The target was a DUF192 domain-containing protein from Alteromonadaceae, possibly just one domain of it: MLRLLSLVFLVWVTTACTSVQADVVFGKARVKIGTLPDIFRVEFAHNDQQRAQGLMYRDELCPNCGMLFDFAESRIVAMWMKNTRVALDVAYFSEAGIISDIKTMAPYSLQPHPSSTEVRYALEMPAGWFAKNAVTVGQNIKIISAQKVKFR

The starting binder was an antibody Fv: VH: EVQLVESGGGLVQPKGSLKLSCAASGFTFSLWTMNWVRQAPGKGLEWVARIEDKSKNSATYYADSVKDRFTISRDDSQSMLYLQMNNLKTEDTAMYYCVRDLNGVVGVPSYGVFQYWGQGTLVTVSA VL: DIQMTQSTSSLSASLGDRVTISCRASQDVGYGLNWYQQKPDGTVKVLIYYINHLLSGVPSRFSGSGSGTDYSLTISNLEQEDIATYFCQQGYSLPSTFGGGTKLEIK

Modelled complex:
Amino acid sequence: MLRLLSLVFLVWVTTACTSVQADVVFGKARVKIGTLPDIFRVEFAHNDQQRAQGLMYRDELCPNCGMLFDFAESRIVAMWMKNTRVALDVAYFSEAGIISDIKTMAPYSLQPHPSSTEVRYALEMPAGWFAKNAVTVGQNIKIISAQKVKFR
Amino acid sequence: EVQLVESGGGLVQPKGSLKLSCAASGFTFSLWTMNWVRQAPGKGLEWVARIEDKSKNSATYYADSVKDRFTISRDDSQSMLYLQMNNLKTEDTAMYYCVRDLNGVVGVPSYGVFQYWGQGTLVTVSA
Amino acid sequence: DIQMTQSTSSLSASLGDRVTISCRASQDVGYGLNWYQQKPDGTVKVLIYYINHLLSGVPSRFSGSGSGTDYSLTISNLEQEDIATYFCQQGYSLPSTFGGGTKLEIK
Repeated sequence: MLRLLSLVFLVWVTTACTSVQADVVFGKARVKIGTLPDIFRVEFAHNDQQRAQGLMYRDELCPNCGMLFDFAESRIVAMWMKNTRVALDVAYFSEAGIISDIKTMAPYSLQPHPSSTEVRYALEMPAGWFAKNAVTVGQNIKIISAQKVKFR
Repeated sequence: EVQLVESGGGLVQPKGSLKLSCAASGFTFSLWTMNWVRQAPGKGLEWVARIEDKSKNSATYYADSVKDRFTISRDDSQSMLYLQMNNLKTEDTAMYYCVRDLNGVVGVPSYGVFQYWGQGTLVTVSA
Repeated sequence: DIQMTQSTSSLSASLGDRVTISCRASQDVGYGLNWYQQKPDGTVKVLIYYINHLLSGVPSRFSGSGSGTDYSLTISNLEQEDIATYFCQQGYSLPSTFGGGTKLEIK
């Protein structure tokens, strides 16, 4: 009588690698945007690991929270929304602070959103933020301060 | 203004060696991934080698056709890209282009958008 | 390795024509599809990257399209300066590979 069901358990001891993905620590920046009177405090991505992660895995973003990206030297830049749960808009701006592009990026989209020209920075804010605050192409973003993460 | 100027091409016999140079200016060289791309006479473009920027430890990659014979290297302090070519074959005859990668893609997989090209240097391998 | 195929090696057209150059990849290359122009003097420049994005300074009569394995470059009002060889290239994976090129001539 055939009665043996082979229970094949392939047990690999795996560490919980998903928690490591949330270990990226961002810098801090203060920015003045357009003609708005406020100084906005945003997270700061200034190295490859920080820029690659960006705002991935965030469940929500406060209304005036966002992230400044510094690409070190002007270049054509493309952002995407891989693993990014919140809807974002991005402003691309030059070393001189002039906004060249504002683009809407849907959650989870793998579509690249390139700048139209060479830029040094990107500022990601909640979707609709730039329009709500009347921030448009040609206006200025000034970086008041930018604090990098110090590694041990 | 980005400029890439190749030199070191010439006539060489099979199994010989040649070293190509590319002088770069108008950008911070250490921040950019560089490539060599070649074109045999009357043929299409072929990627040869890639050296990543300093933040990626200048990692190197080669086409199978040149692996173990060619060595790509860079001198970031002098803004120079090099291609050491050993054991040359007649099929290595080509115009060799120094190429700067776009290098601005965040999170999107990319192993080359070849943004800036030099004028090329001709290598002829002939008995 | 991903093979890139441009089945048309040479194409003749008249000034003002709309011209389409095709490129096929042996597998899906995502957004990693780019187009290059090589002028008769040998100078090479990138026209389009990530399927359909024009570099600054590239005339708007150039456009790119496609997905998966099938891609196209279109010139919508052919001009004399467009005489060149056009290459598709994938940057999705190493080794990066080019199509064989399509030489465009004016009748």

The site consisted mostly of loops, including Phe71 to Trp80 and residues between Leu110 and Glu118, together with helical Asp48, Arg51 and Ala52. Target residues carry no prefix, while H: and L: mark the binder's heavy and light chains, each numbered sequentially. All structures and binding verdicts here came from computation, not from experiment. Each round modified the baseline, the best design up to that point.

Round 1 combined H:R100D, H:V108P and H:Y116Q, all in CDR-H3, and predicted affinity decreased. Proline kept the valine's packing on Trp80 and added Pro112. However, H:Gln116 lacked the tyrosine's hydrogen bond to Glu118, and H:Asp100 lost the arginine's faint contact with that residue. Removing a donor and reversing a charge near a carboxylate may have outweighed the extra packing.

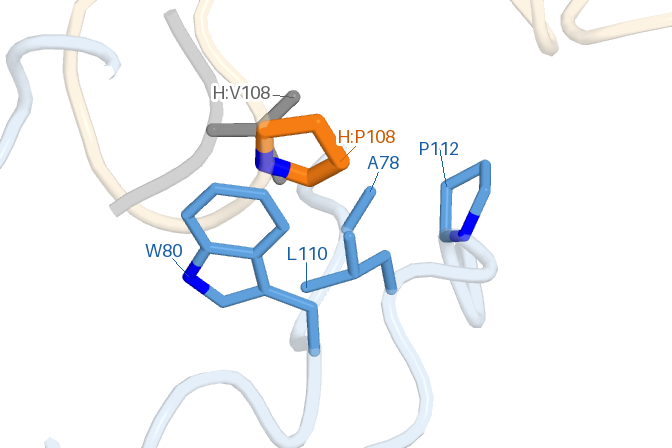
H:V108P beside Trp80 and Pro112, with the old side chain gray, the new one orange and target residues blue, as in every close-up. In every panel, a dashed line is a polar contact in that particular model; the text goes by what most predictions agree on, which may be fewer bonds.

Round 2 paired L:Y31R with L:S56G and was predicted to weaken binding greatly. In CDR-L1, L:Tyr31 had rested on Gln111 and Pro112, whereas L:Ser56 in CDR-L2 only grazed Ser116. The variant could not be placed reliably on the target, so its contacts were unknown, and the starting design remained the baseline.

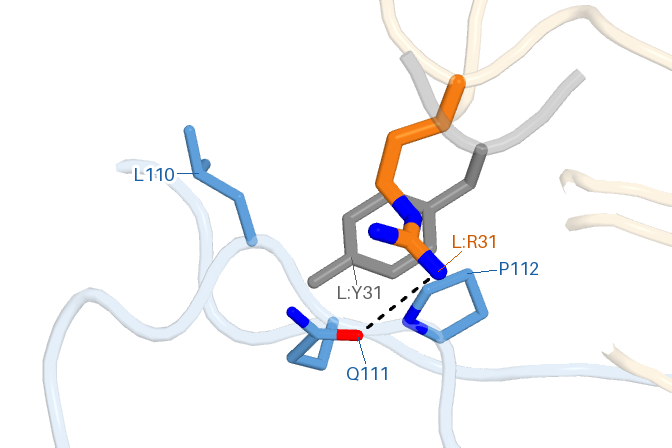
L:Y31R with Leu110, Gln111 and Pro112.

In round 3, H:G107V and L:Y50F were predicted to be tolerated, without gain. Valine exchanged the glycine's backbone hydrogen bond to Trp80 for one to Ala78 and packed against Phe71 and Met79. In CDR-L2, phenylalanine covered Ala78 and Pro112 as tyrosine had, suggesting that the ring mattered more than its hydroxyl. Neither substitution was kept.

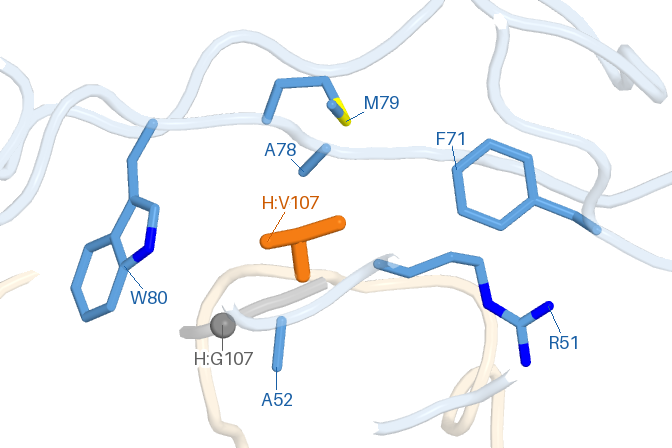
H:G107V among Phe71, Ala78, Met79 and Trp80.

Round 4 introduced H:L31P, H:L102F and L:Y31A, a set that was far inferior by the score. H:Pro31 in CDR-H1 still touched Glu73, and H:Phe102 in CDR-H3 still met Ile76, but L:Ala31 kept only Pro112 and let go of Gln111. Hydrogen bonds also vanished from H:Thr28 to Glu73 and from H:Ser55 to Asp48. These losses at unedited positions hinted at a shifted fit.

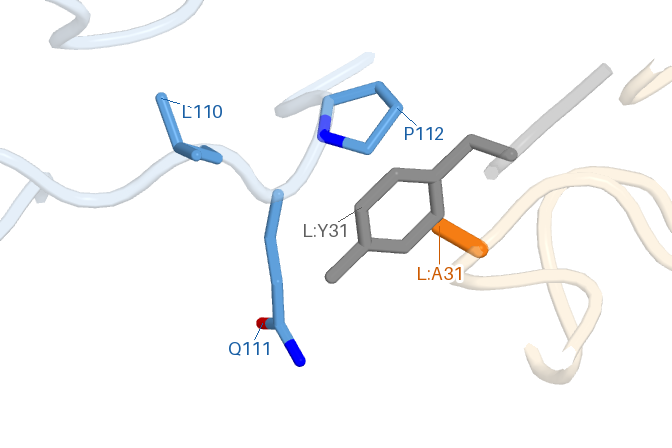
L:Y31A opposite Gln111 and Pro112.

Round 5, with H:L102I and H:G107N, left predicted affinity about level, and the baseline stood. Isoleucine packed on Ile76 just as leucine had, consistent with their similar size and hydrophobicity. Asparagine gave up the backbone hydrogen bond to Trp80 and merely brushed Ala52 and Trp80, so that bond appeared dispensable.

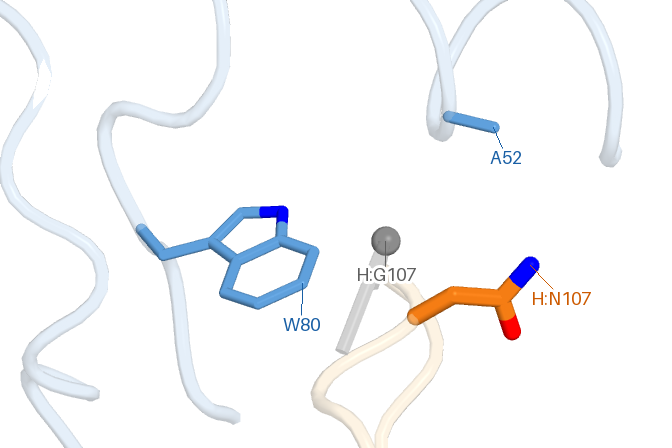
H:G107N near Ala52 and Trp80.

The round 6 pair, H:T28H and H:R100L, was expected to hurt badly. Histidine in CDR-H1 preserved both of the threonine's hydrogen bonds to Glu73 and added packing, while leucine lost only the arginine's marginal contact with Glu118. The contacts did not explain so large a drop. Still, H:Arg100 had also been removed in round 1, raising the possibility that it supported the loop or supplied useful charge.

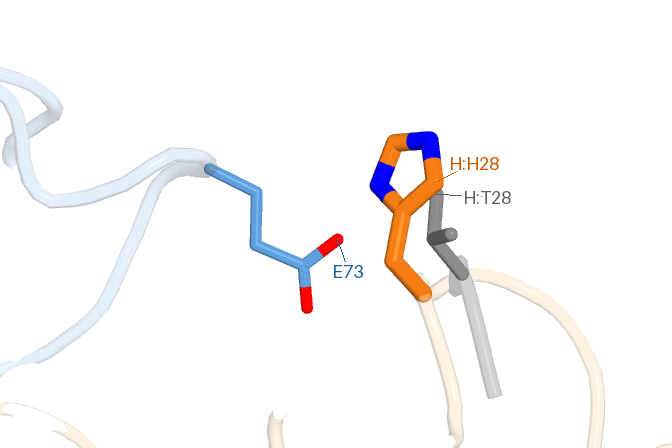
H:T28H next to Glu73.

Round 7 brought together H:S55G, H:L102F and L:Y49R, and predicted affinity fell steeply. Previously, H:Ser55 in CDR-H2 had hydrogen-bonded to Asp48, H:Leu102 had packed on Ile76, and the framework residue L:Tyr49 had lain against Ile76 and Pro114. No trustworthy complex emerged. A charged arginine may have suited that nonpolar patch poorly, although either accompanying substitution could have contributed.

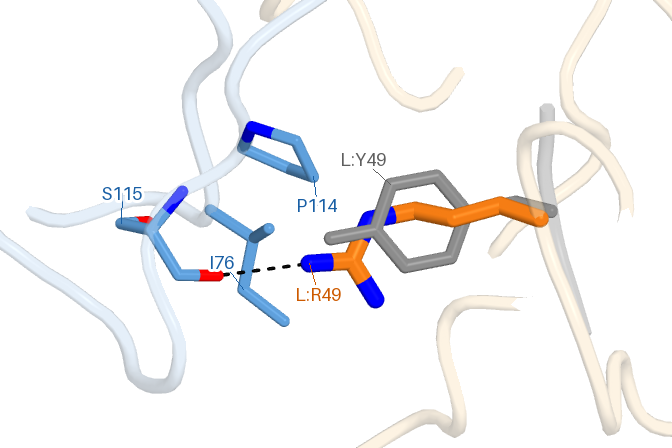
L:Y49R with Ile76 and Pro114.

In round 8, H:W32K and H:L102F were predicted to be severely damaging. H:Trp32 in CDR-H1 had hydrogen-bonded to Glu73 and packed on Arg75. Lysine might in principle have paired with Glu73, but the binding pose was too uncertain to tell. Every variant carrying H:Phe102 had fared much worse, suggesting limited room beside Ile76, though it was never tested alone.

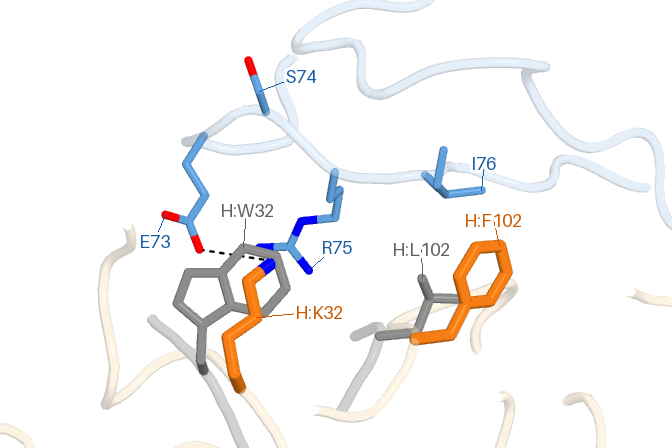
H:W32K and H:L102F alongside Glu73, Arg75 and Ile76.

Round 9 tested H:S55N, H:P109F and L:Y31E, which together were about equal to the baseline by the score and were not retained. H:Asn55 lost the hydrogen bond to Asp48, H:Phe109 in CDR-H3 lost the proline's packing on Trp80, and L:Glu31 held Pro112 but not Gln111. Why these losses cost so little was unclear. They did show that a variant could hold its ground without a ring at L:31.

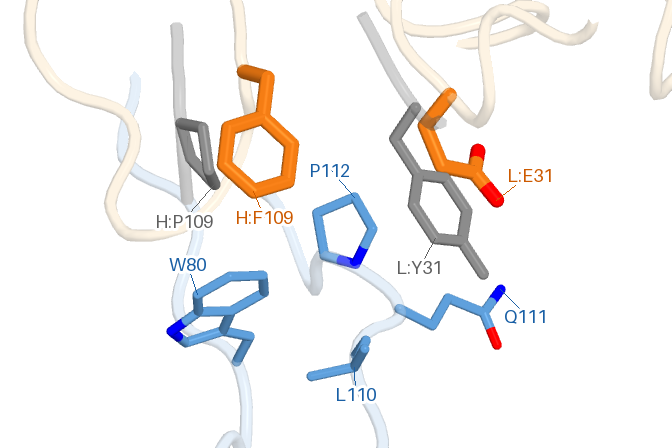
L:Y31E and H:P109F with Trp80, Gln111 and Pro112.

For round 10, the substitutions were H:T28Y, H:S55R and H:L102R, and binding was predicted to weaken sharply. The original residues had contacted Glu73, Asp48 and Ile76, respectively, and all three replacements were larger. With no dependable pose, crowding or a charge forced against Ile76 remained only plausible explanations.

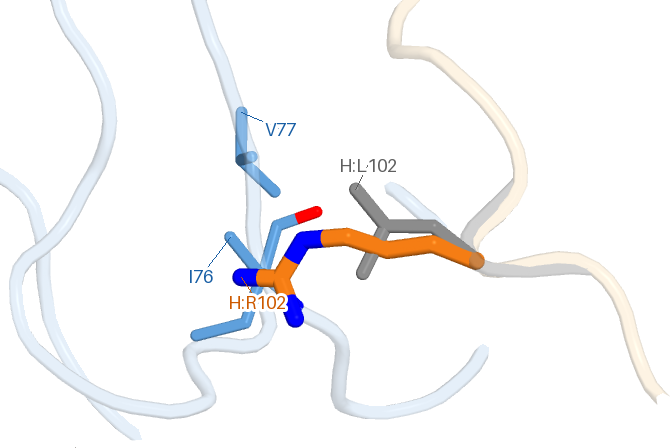
H:L102R near Ile76 and Val77, with the variant superimposed on the earlier design's pose.

Round 11 combined H:N103D with H:V108P, and predicted affinity increased. In CDR-H3, aspartate kept the asparagine's backbone hydrogen bond to Arg75 while bringing a complementary charge nearby, although no salt bridge formed. Proline again packed on both Trp80 and Pro112 and may have stiffened the loop. H:Val105 also gained packing on Arg75. The contrast with round 1 showed how a rejected set could contain a usable substitution. This pair entered the baseline.

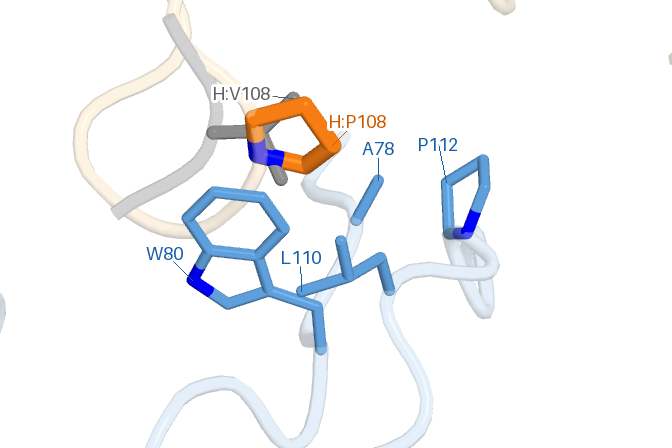
H:V108P with Ala78, Trp80, Leu110 and Pro112.

Round 12 added H:W32R and H:V105F, which were predicted to strengthen binding. Arginine replaced the tryptophan's hydrogen bond to Glu73 with a salt bridge, bonded to the Ser74 backbone and still packed on Arg75 despite their like charges. H:Asp103 traded its backbone bond to Arg75 for a salt bridge, perhaps offsetting that repulsion.

In CDR-H3, H:Val105 had touched Phe71 and Arg75, whereas phenylalanine lay along Ile76, Val77 and Ala78. H:Gly104 and H:Val106 gained backbone-to-backbone hydrogen bonds with Ala78, although H:Tyr116 lost its bond to Glu118. Charge pairing and a better-seated loop could both have helped, and both substitutions were carried forward.

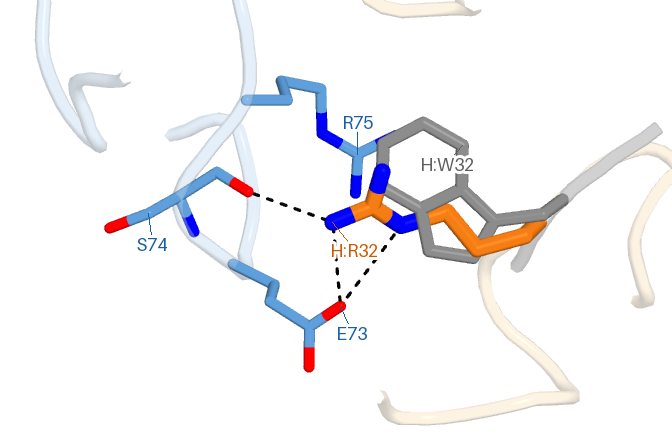
H:W32R beside Glu73, Ser74 and Arg75.

Round 13 applied H:P108L, L:Y49V and L:Y50E, and the result was greatly inferior by the score. The three original rings had together covered Ile76, Ala78, Trp80, Pro112 and Pro114. No credible pose was obtained. Shrinking one aromatic residue and turning the other into an acid probably left this largely nonpolar surface poorly matched.

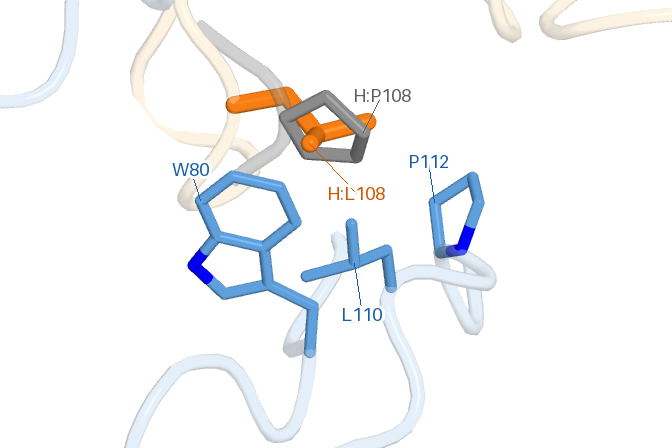
H:P108L with Trp80, Leu110 and Pro112.

In round 14, H:F27L and L:Y31Q caused a large decrease in predicted affinity. Local contacts hardly changed: H:Leu27 in CDR-H1 skimmed Glu73 as phenylalanine had, and L:Gln31 still packed on Gln111 and Pro112. Elsewhere, Glu118 gained three polar partners, but the H:Lys56 salt bridge to Asp48, the H:Gly104 bond to Ala78 and the H:Leu31 packing on Ala72 disappeared. H:Phe27 may have supported the loop's shape, though its effect was not isolated.

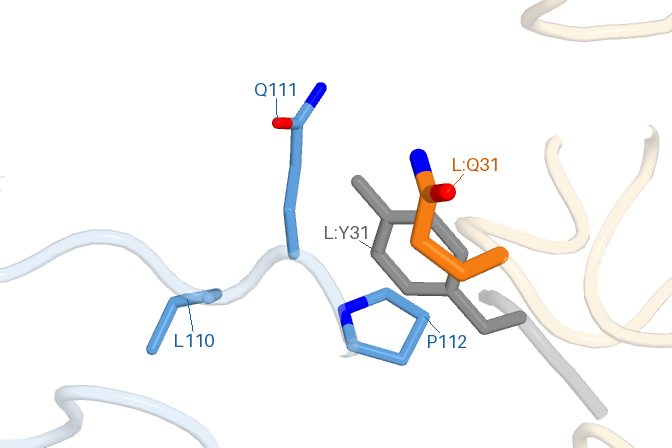
L:Y31Q facing Gln111 and Pro112.

Round 15 made H:L102V, L:Y49F and L:N52S, a combination predicted to be advantageous. The smaller valine still packed on Ile76, and phenylalanine kept the tyrosine's contacts with Ile76 and Pro114. Position L:52 in CDR-L2 had no lasting target contact before or after. H:Tyr116 recovered its hydrogen bond to Glu118, while L:Tyr50 lost contact with Pro114. A more comfortable nonpolar fit around Ile76 was one possible reason for the gain. All three joined the baseline.

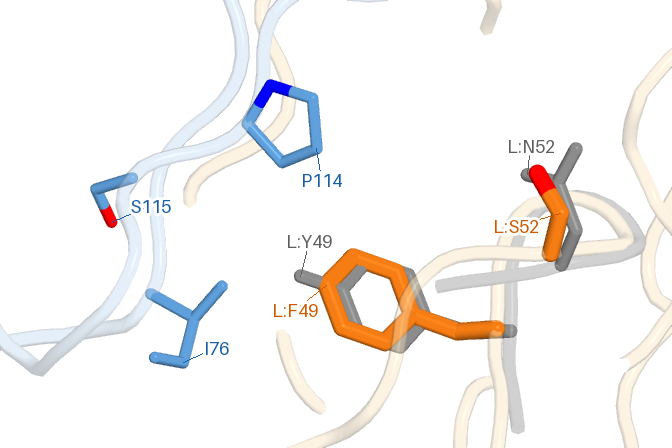
L:Y49F and L:N52S with Ile76, Pro114 and Ser115.

Round 16 placed H:V106K and H:G107R in CDR-H3, where they were expected to hurt substantially. H:Val106 had packed on Arg51, Phe71 and Met79 and paired with the Ala78 backbone. Lysine instead packed on Phe69 and Met79, bonded to the Trp80 backbone and formed a salt bridge with Glu124. H:Arg107 packed on Ala78, which glycine had only grazed. Meanwhile, H:Gly104 lost its bond to Ala78, and H:Phe105 left Val77 and Ala78. The new salt bridge apparently could not compensate for displacing the loop.

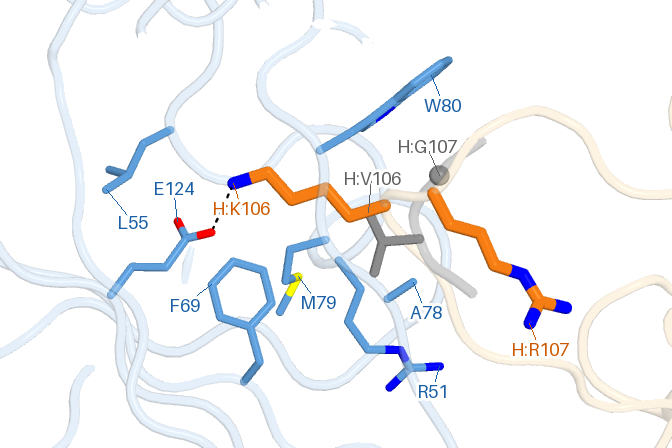
H:V106K and H:G107R among Phe69, Ala78, Met79, Trp80 and Glu124.

Round 17 comprised H:S110T, L:H53N and L:L94E, and predicted affinity decreased. Neither H:110 in CDR-H3 nor L:94 in CDR-L3 steadily touched the target, before or after. In CDR-L2, asparagine packed on Pro114 as histidine had. The contacts offered no clear explanation, and the baseline was unchanged.

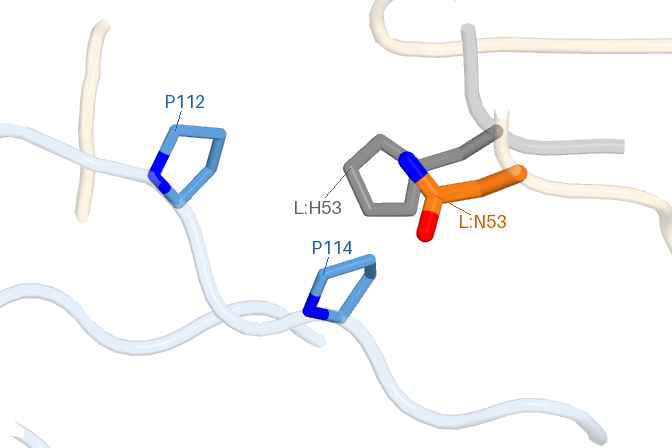
L:H53N near Pro112 and Pro114.

The best design overall came from round 15 and was far superior to the start by the score, with a confidently modelled interface. It carried H:W32R, H:L102V, H:N103D, H:V105F, H:V108P, L:Y49F and L:N52S.

Its sequence was: VH: EVQLVESGGGLVQPKGSLKLSCAASGFTFSLRTMNWVRQAPGKGLEWVARIEDKSKNSATYYADSVKDRFTISRDDSQSMLYLQMNNLKTEDTAMYYCVRDVDGFVGPPSYGVFQYWGQGTLVTVSA VL: DIQMTQSTSSLSASLGDRVTISCRASQDVGYGLNWYQQKPDGTVKVLIFYISHLLSGVPSRFSGSGSGTDYSLTISNLEQEDIATYFCQQGYSLPSTFGGGTKLEIK

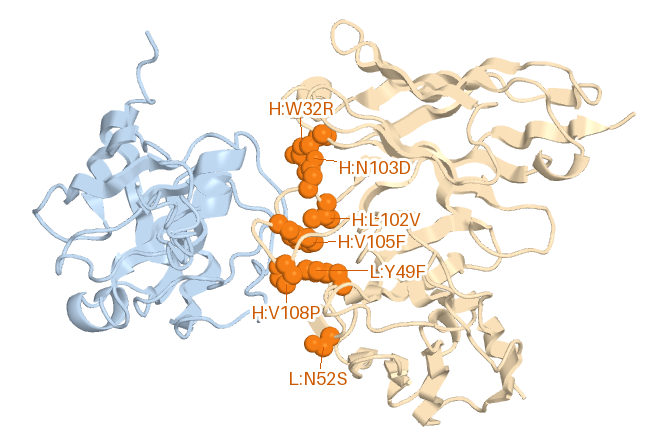
The whole final complex, with the target pale blue, the binder pale orange and side chains that differ from the start as orange spheres.

Taken together, the predictions favored a binder that laid CDR-H3 along the target from Arg75 to Trp80, with H:Gly104 and H:Val106 hydrogen-bonded to the Ala78 backbone. The preferred side chains there were nonpolar: a compact aliphatic residue at H:102 against Ile76, phenylalanine at H:105, valine at H:106 against Phe71 and Met79, and proline at H:108 against Trp80 and Pro112. On the light chain, they favored aromatic rings at L:49 and L:50, whose hydroxyls appeared optional, over Ile76, Ala78, Pro112 and Pro114.

Around this core, the predictions favored complementary charges, with H:Arg32 meeting Glu73, H:Asp103 meeting Arg75 and H:Lys56 meeting Asp48, and hydrogen bonds from H:Thr28 to Glu73 and H:Tyr116 to Glu118. They disfavored variants with bulky residues at H:102, charges at L:49 or L:50, long basic side chains at H:106 and H:107, or a replaced H:Arg100. Tyrosine remained the safest choice at L:31, although a variant with glutamate was tolerated. Because every round changed several residues, each preference was an inference from combinations.